# Side-chain changes in a nanobody against a DUF2780 protein

The target is a bacterial DUF2780 domain-containing protein.

Target sequence: MSSFDIKEKTLDLIELLIKKLGINHQQAMGGAGLILQVAKDKLDGSDFSELAKHISGLDDILAAAPKSGGLMGSLGGLASGLGGGGDKIAMMTKLAGGFSKLDLGTDMIMKFFPVIETYFRKKGDDALDSVLNKITNKFG

Starting nanobody, numbered sequentially: QVQLVESGGGLVQAGGSLRLSCAASGFTFSSKQFYWYRQAPGKEREWVAAIEYVDDLTEYADSVKGRFTISRDNAKNTVYLQMNSLKPEDTAVYYCYVSTSRGYWGQGTQVTVSA

The predicted pose of the binder on its target:
């Protein structure tokens, strides 16, 4: 396995999103950035670091996330203010607002998640799978 | 409780075909992604194929692309792996995997491909 094939993993994520969803680069970067920022806010630092190991150019992807108007009352408030079932609703509202700024419908949020999950699961890494299971448990 | 039960493994000559089934219960089947993994003796588990719940989009490991087809039947709560043009290196225990509240593995089904 060549290092060039390995280094296409982050480009593979963005390219995978473009190919499977028929979206442009800005939309793929921004949408992935929004979803990964939510993951960063919800996961422990060590868990997020497991995901980050597999994402080349992560800082650029996170930076591509559209800034929400009003910042959802504040970035910190979203993470702590809506426990239980309200947390999922607040997350989806934030994602819907950001996706709208990318000219993406809310149905695209539901299409991004499977593509991103599959990207990570095909790595076959047990530590990564454990983190993904925590994510699916929180959002499922 | 979540259950995954694989079946359809067996002994087959190189060039032959097998169809694996993964019967699922204990969760909402149509909203979950499914994965096939395999593990050969003395080797680490490797991913083989995935099927997404949105538009039934599929992905394959390079080693099986063009030969294997993953599919699902939501009415029967079953995921399939059609394996064609089998090679000795496909010999492994094949596992179905789903993540719900946690990761769940089936018991595995043995596929043995003789030269």
């Amino acid at each position: 396995m060549s290092s060039f094939d390995i280094k296409e993993k982050t480009l593979d994520l963005i390219e995978l999103l473009i190919k499977k969803l028929g979206i442009n680069h800005q939309q793929a970067m921004g949408g992935a950035g929004l979803i990964l920022q939510v993951a960063k806010d919800k996961l422990d630092g060590s868990d997020f670091s497991e995901l980050a190991k597999h994402i080349s150019g992560l800082d650029d992807i996170l930076a591509a996330a559209p800034k929400s108007g009003g910042l959802m009352g504040s970035l910190g408030g979203l993470a702590s203010g809506l426990g239980g079932g309200g947390d999922k609703i607040a997350m989806m509202t934030k994602l819907a607002g950001g996706f709208s700024k990318l000219d993406l419908g809310t149905d695209m949020i539901m299409k991004f998640f499977p593509v991103i999950e599959t990207y990570f699961r095909k790595k076959g890494d047990d530590a990564l799978d454990s983190v993904l299971n925590k994510i699916t448990n929180k959002f499922g | 409780q979540v259950q995954l039960v694989e079946s359809g493994g067996g002994l087959v000559q190189a060039g032959g075909s097998l169809r694996l089934s993964c019967a699922a219960s204990g969760f909402t089947f149509s909203s979950k992604q499914f994965y096939w993994y395999r593990q050969a003796p003395g080797k680490e588990r490797e991913w083989v194929a995935a099927i997404e719940y949105v538009d039934d989009l599929t992905e394959y490991a390079d080693s099986v692309k063009g030969r294997f087809t993953i599919s699902r039947d939501n009415a029967k709560n079953t995921v399939y792996l059609q394996m064609n043009s089998l090679k000795p290196e496909d010999t492994a225990v094949y596992y179905c995997y789903v993540s719900t509240s946690r990761g769940y593995w089936g018991q595995g089904t043995q596929v043995t491909v003789s030269a």

All structures and binding outcomes here are predictions from a modelled interface, not measurements.

## The CDR1 and CDR2 loops

The first mutant combines Q33N in CDR1 with V54I in CDR2. The old residues have no assignable contacts, because the starting nanobody cannot be placed reliably on the target. Together the changes probably improve binding. N33 hydrogen-bonds to target T118 and the backbone of P114, while I54 rests against target K111 and P114. Either change may help seat the loops around this proline. The mutant becomes the reference, the design on which further changes are built and judged.

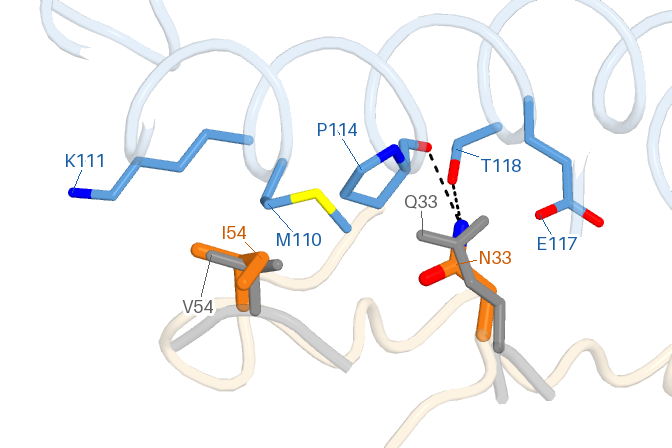
Q33N and V54I near target K111, P114 and T118, with old side chains gray, new ones orange and target residues blue. Each close-up shows one of several predicted models, with close polar atoms joined by dashes; the text counts only contacts that most of the models share.

N33L and I54Y alter the same positions, which touch target K111, P114 and T118. The double mutation is predicted to compromise affinity severely, and no dependable binding mode emerges. Leucine cannot make the hydrogen bonds of the asparagine side chain, a plausible cause, although the bulkier tyrosine may contribute.

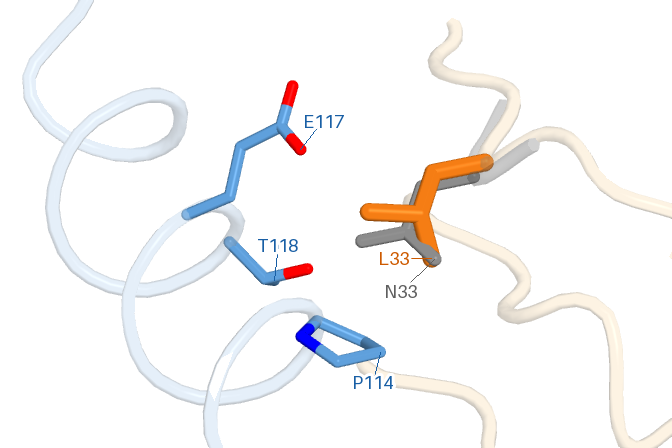
N33L beside target P114, E117 and T118.

## The CDR2 and CDR3 contacts

Y53I and Y97D replace two binder tyrosines. Y53 touches target P114 and hydrogen-bonds to the M110 backbone, while Y97 hydrogen-bonds to target R121 and N133. In this variant, modelled binding is far weaker than in the reference. The complex becomes uncertain, perhaps because neither replacement offers the reach or broad surface of tyrosine.

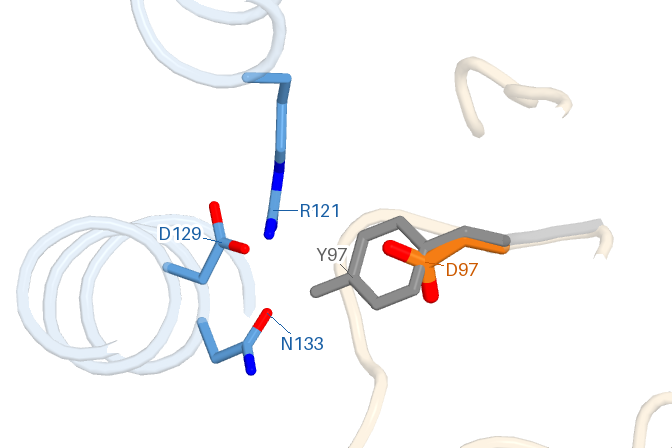
Y97D beside target R121, D129 and N133.

Y97L is next paired with S99Q. Both original residues hydrogen-bond to target R121 and N133, and S99 also to T136. The predicted outcome is a large loss of binding, with no reliable placement. Removal of the tyrosine ring and hydroxyl may be responsible, but the two changes cannot be separated.

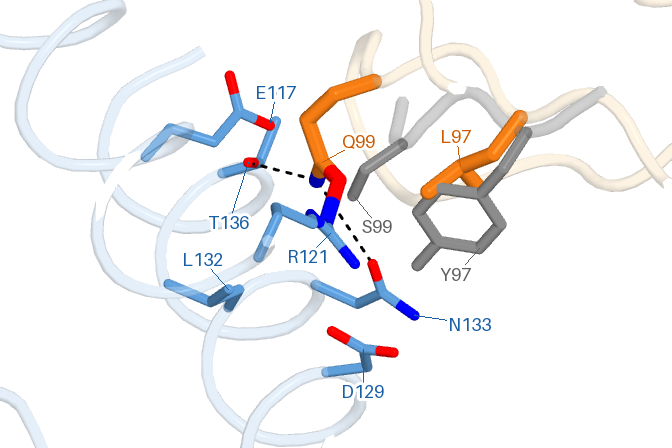
Y97L and S99Q near target R121, N133 and T136.

E59T alone replaces a CDR2 glutamate that forms salt bridges with target K20 and K122. It probably impairs binding greatly, and the nanobody finds no convincing position. Threonine is short and neutral, which suggests that these lysines favor a negative charge that can reach them.

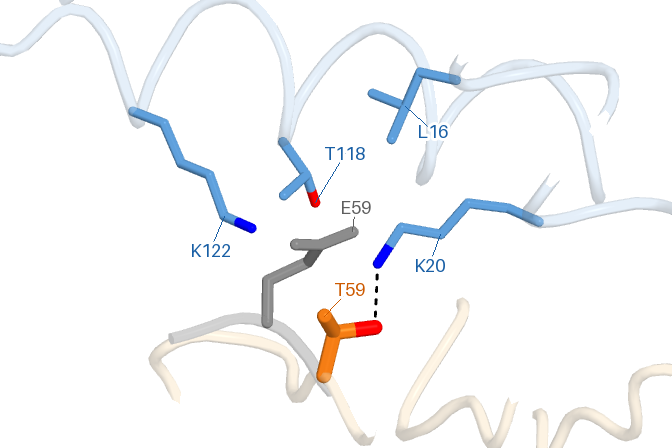
E59T near target K20 and K122.

A50I and S101A change residues that only graze the target, A50 at T118 and S101 at N133 and N137. The pair is expected to compromise affinity heavily. No clear complex forms, and such light contacts do not explain why, though isoleucine may crowd position 50.

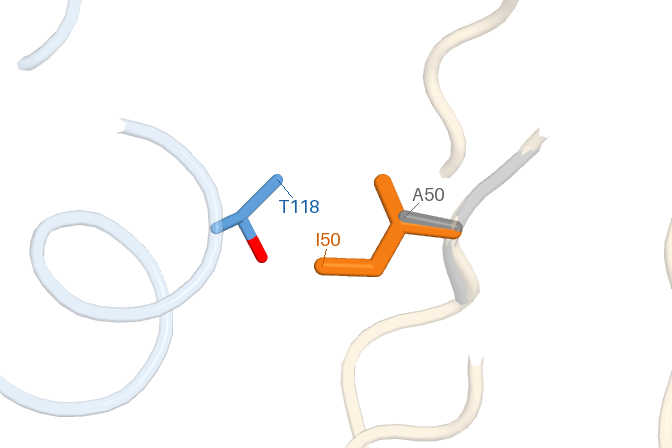
A50I beside target T118, laid onto the reference pose.

E52M replaces a CDR2 glutamate that forms a salt bridge with target K20, hydrogen-bonds to T118 and lies against P114, V115 and T118. In this variant, predicted binding is far stronger than in the reference. Methionine gives up the polar bonds but packs against all these residues. Elsewhere, the backbone of binder T58 gains a hydrogen bond to target K20, binder S99 loses its bond to target T136, and binder K65 approaches the like-charged target K19. The proline and valine patch presumably suits a flexible nonpolar chain better than a partly buried charge. This mutant becomes the reference.

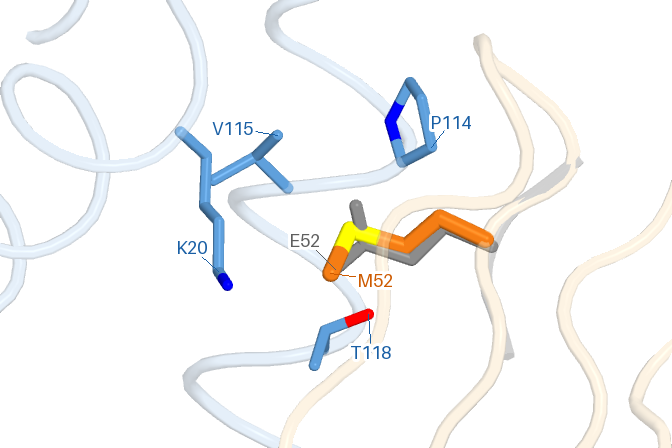
E52M among target K20, P114, V115 and T118.

## CDR3 and the helix around target N133

Y97I and S99Q change the residues that hydrogen-bond to target R121 and N133, with Y97 also lying along R121. The computed outcome is a large loss of binding. Q99 keeps the serine's partners and adds target E117 and T136, whereas I97 scarcely reaches R121. The missing tyrosine is therefore the likelier cause, although it is not tested alone.

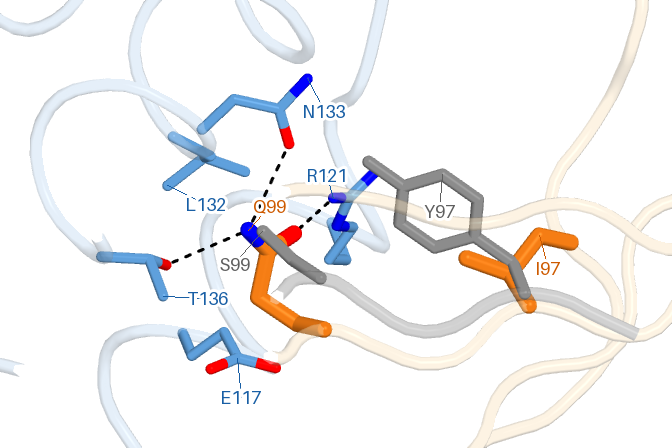
Y97I and S99Q near target E117, R121, N133 and T136.

T100P and R102H alter residues in only faint contact, T100 with target T136 and N137, and R102 with target N133. They probably impair binding severely, leaving no trustworthy model of the complex. The contacts offer little explanation, but proline may distort the CDR3 backbone.

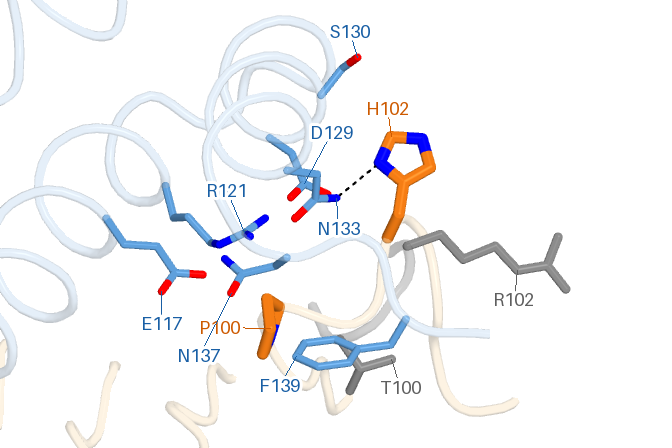
T100P and R102H near target N133 and N137.

S99L and S101G remove two serines: S99 hydrogen-bonds to target R121 and N133, and S101 brushes N133 and N137. The double mutation is predicted to boost affinity. L99 packs against target E117, D129, L132 and N133, and the G101 backbone hydrogen-bonds to N133. Binder N33 and Y37 gain hydrogen bonds to target E117 and R121, respectively, while binder R45 loses its salt bridge to target D126 and Y97 its bond to N133. Leucine may fill the space better while glycine lets the loop adjust. Both changes pass into the reference.

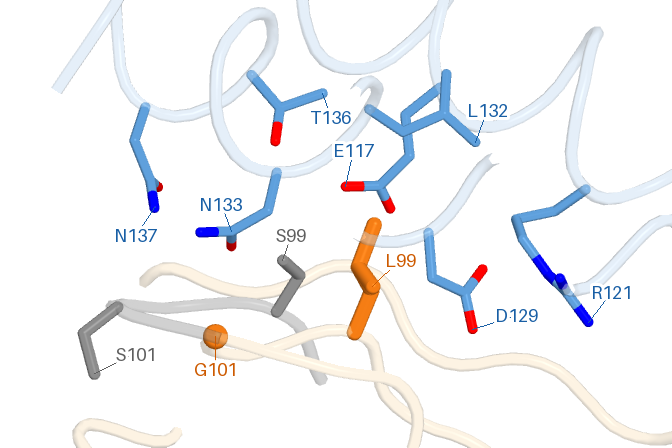
S99L and S101G near target E117, D129, L132 and N133.

## The target lysines and the helix around E117

M52S and E59D shorten two CDR2 side chains. M52 covers the patch around target P114 and V115, and E59 now pairs with target K19, K20 and K122. Predicted binding in this variant is far weaker than in the reference, with no settled orientation. Serine probably leaves the patch uncovered, and aspartate, despite keeping the charge, may fall short of the lysines.

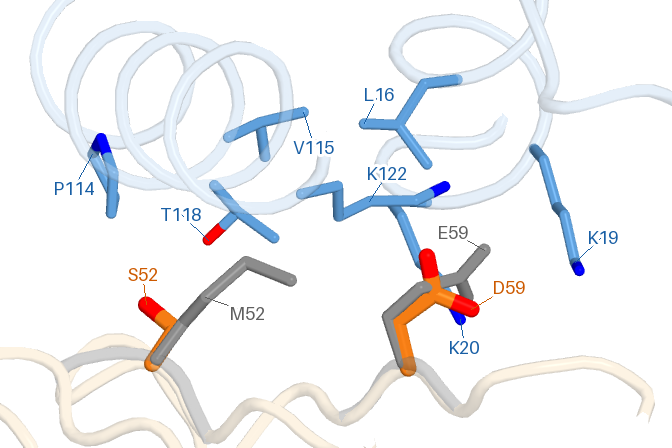
M52S and E59D laid onto the reference pose, near target K19, K20, P114, V115 and K122.

Y35R replaces a CDR1 tyrosine that hydrogen-bonds to target E117 and lies across E117, T118 and R121. The expected outcome is a large loss of binding, and the nanobody can no longer be placed with confidence. Arginine could in principle pair with E117, but it lacks the aromatic ring and may be repelled by R121.

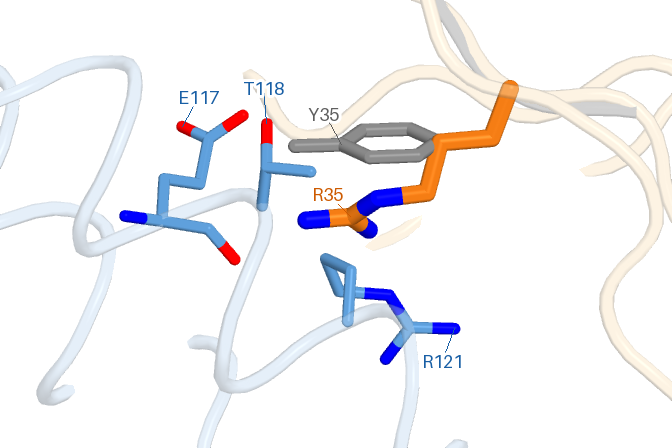
Y35R laid onto the reference pose, beside target E117, T118 and R121.

Y35F removes the hydroxyl that bonds to target E117, and the accompanying I54L reshapes the side chain touching target K111 and P114. Together they probably impair binding greatly. No reliable complex remains, which may reflect the lost hydrogen bond, a poorer fit of leucine, or both.

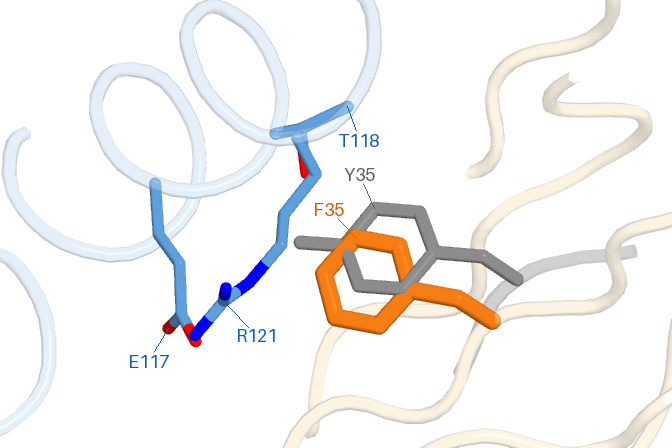
Y35F beside target E117, T118 and R121.

I54Y and D55G alter neighbors at target K111: I54 lies against it and P114, and D55 forms a salt bridge with it. The pair is predicted to compromise affinity. Y54 retains the isoleucine's partners, and binder Y53 gains a hydrogen bond to the target M110 backbone, but G55 makes no lasting contact. The lost salt bridge is the most apparent explanation.

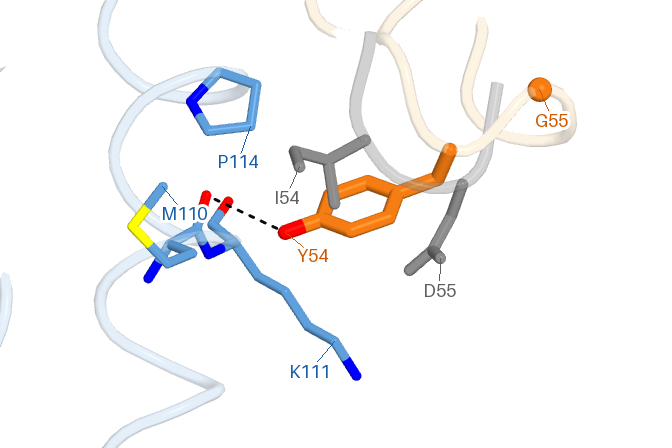
I54Y and D55G near target M110, K111 and P114.

## Contacts across the three loops

Y35V and G101D change the ring lying on target E117, T118 and R121 and the glycine whose backbone bonds to target N133. In this variant, computed binding is far weaker than in the reference, and the arrangement is unresolved. Valine likely cannot span the tyrosine's site, and aspartate may restrict CDR3.

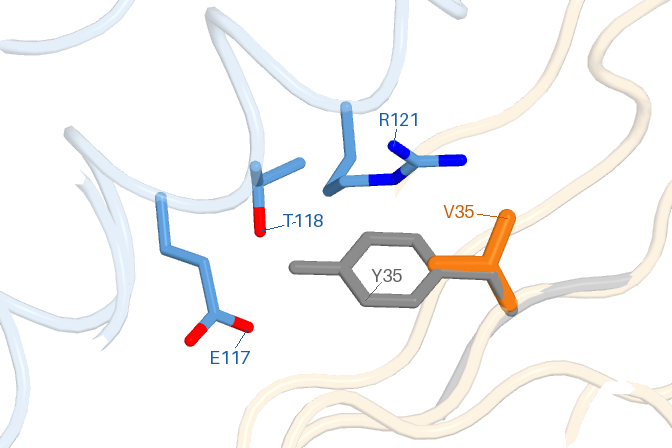
Y35V laid onto the reference pose, near target E117, T118 and R121.

A50D adds a charge where alanine skims target T118, and E59R reverses the charge facing target K19, K20 and K122. The predicted outcome is a large loss of binding, without a credible bound position. Repulsion between arginine and the lysines is a likely cause, and burying an aspartate could add to it.

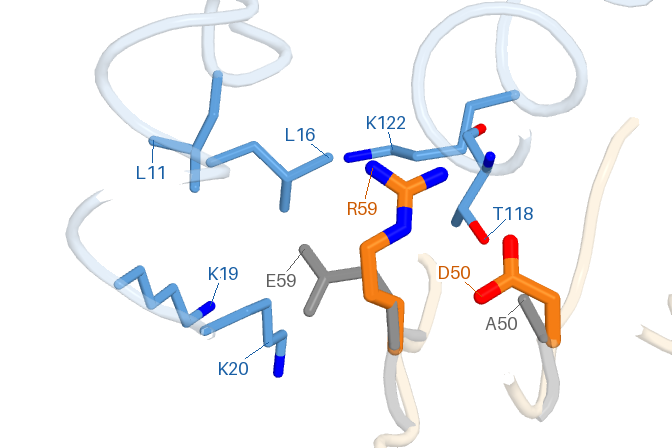
A50D and E59R laid onto the reference pose, near target K19, K20, T118 and K122.

L99F and G101L enlarge the leucine nestled among target E117, D129, L132 and N133 and the glycine bonded to N133. They probably impair binding severely. F99 instead touches target R121, N133 and T136, and the L101 backbone bonds to target N137. Binder N33 loses its packing on target E117, Y37 its hydrogen bond to target R121, and E59 its salt bridge to target K19. These scattered losses suggest that the added bulk shifts the whole nanobody.

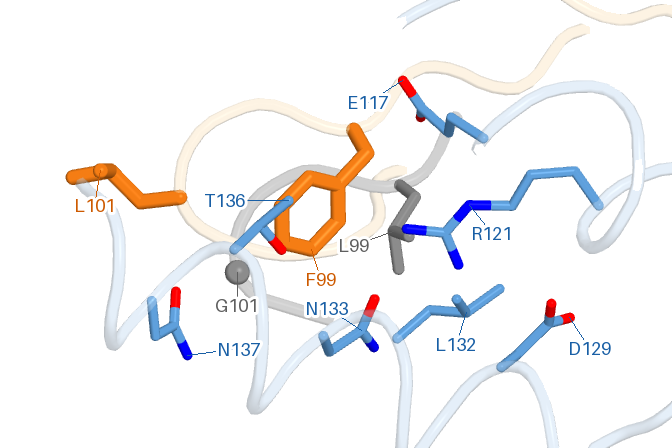
L99F and G101L near target R121, N133, T136 and N137.

## The interface as a whole

The best design carries Q33N, E52M, V54I, S99L and S101G. It is predicted to bind far better than the starting nanobody, although confidence in its modelled interface is only moderate.

Final sequence: QVQLVESGGGLVQAGGSLRLSCAASGFTFSSKNFYWYRQAPGKEREWVAAIMYIDDLTEYADSVKGRFTISRDNAKNTVYLQMNSLKPEDTAVYYCYVLTGRGYWGQGTQVTVSA

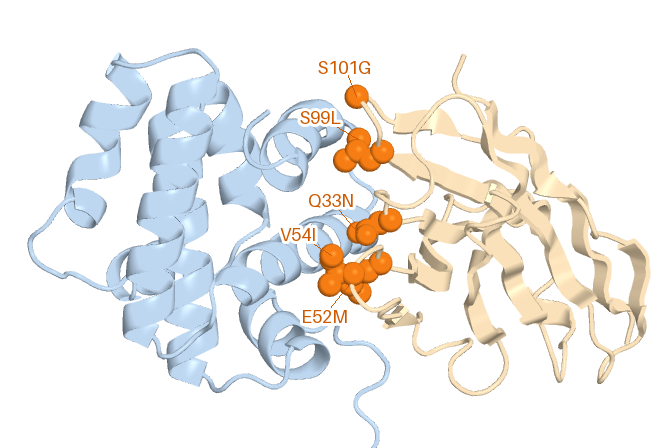
The final complex, with the target pale blue, the binder pale orange and side chains that differ from the start as orange spheres.

Against this target, the predictions favor a long nonpolar side chain at binder position 52 to cover target P114 and V115, a glutamate at 59 to meet target K19, K20 and K122, and a tyrosine at 35 to lie across target E117, T118 and R121. Single changes support each of these choices.

Paired changes suggest, less directly, a small hydrogen-bonding amide at binder position 33, isoleucine at 54, an acid at 55 facing target K111, and tyrosines at 53 and 97. In CDR3 they also favor leucine at 99 together with glycine at 101. The predictions argue against removing or reversing the charge at 59, replacing the interface tyrosines, and enlarging 99 and 101 together. Even lightly contacting positions warrant care, since mutants that include bulk or charge at 50, or proline at 100, fare poorly in the models.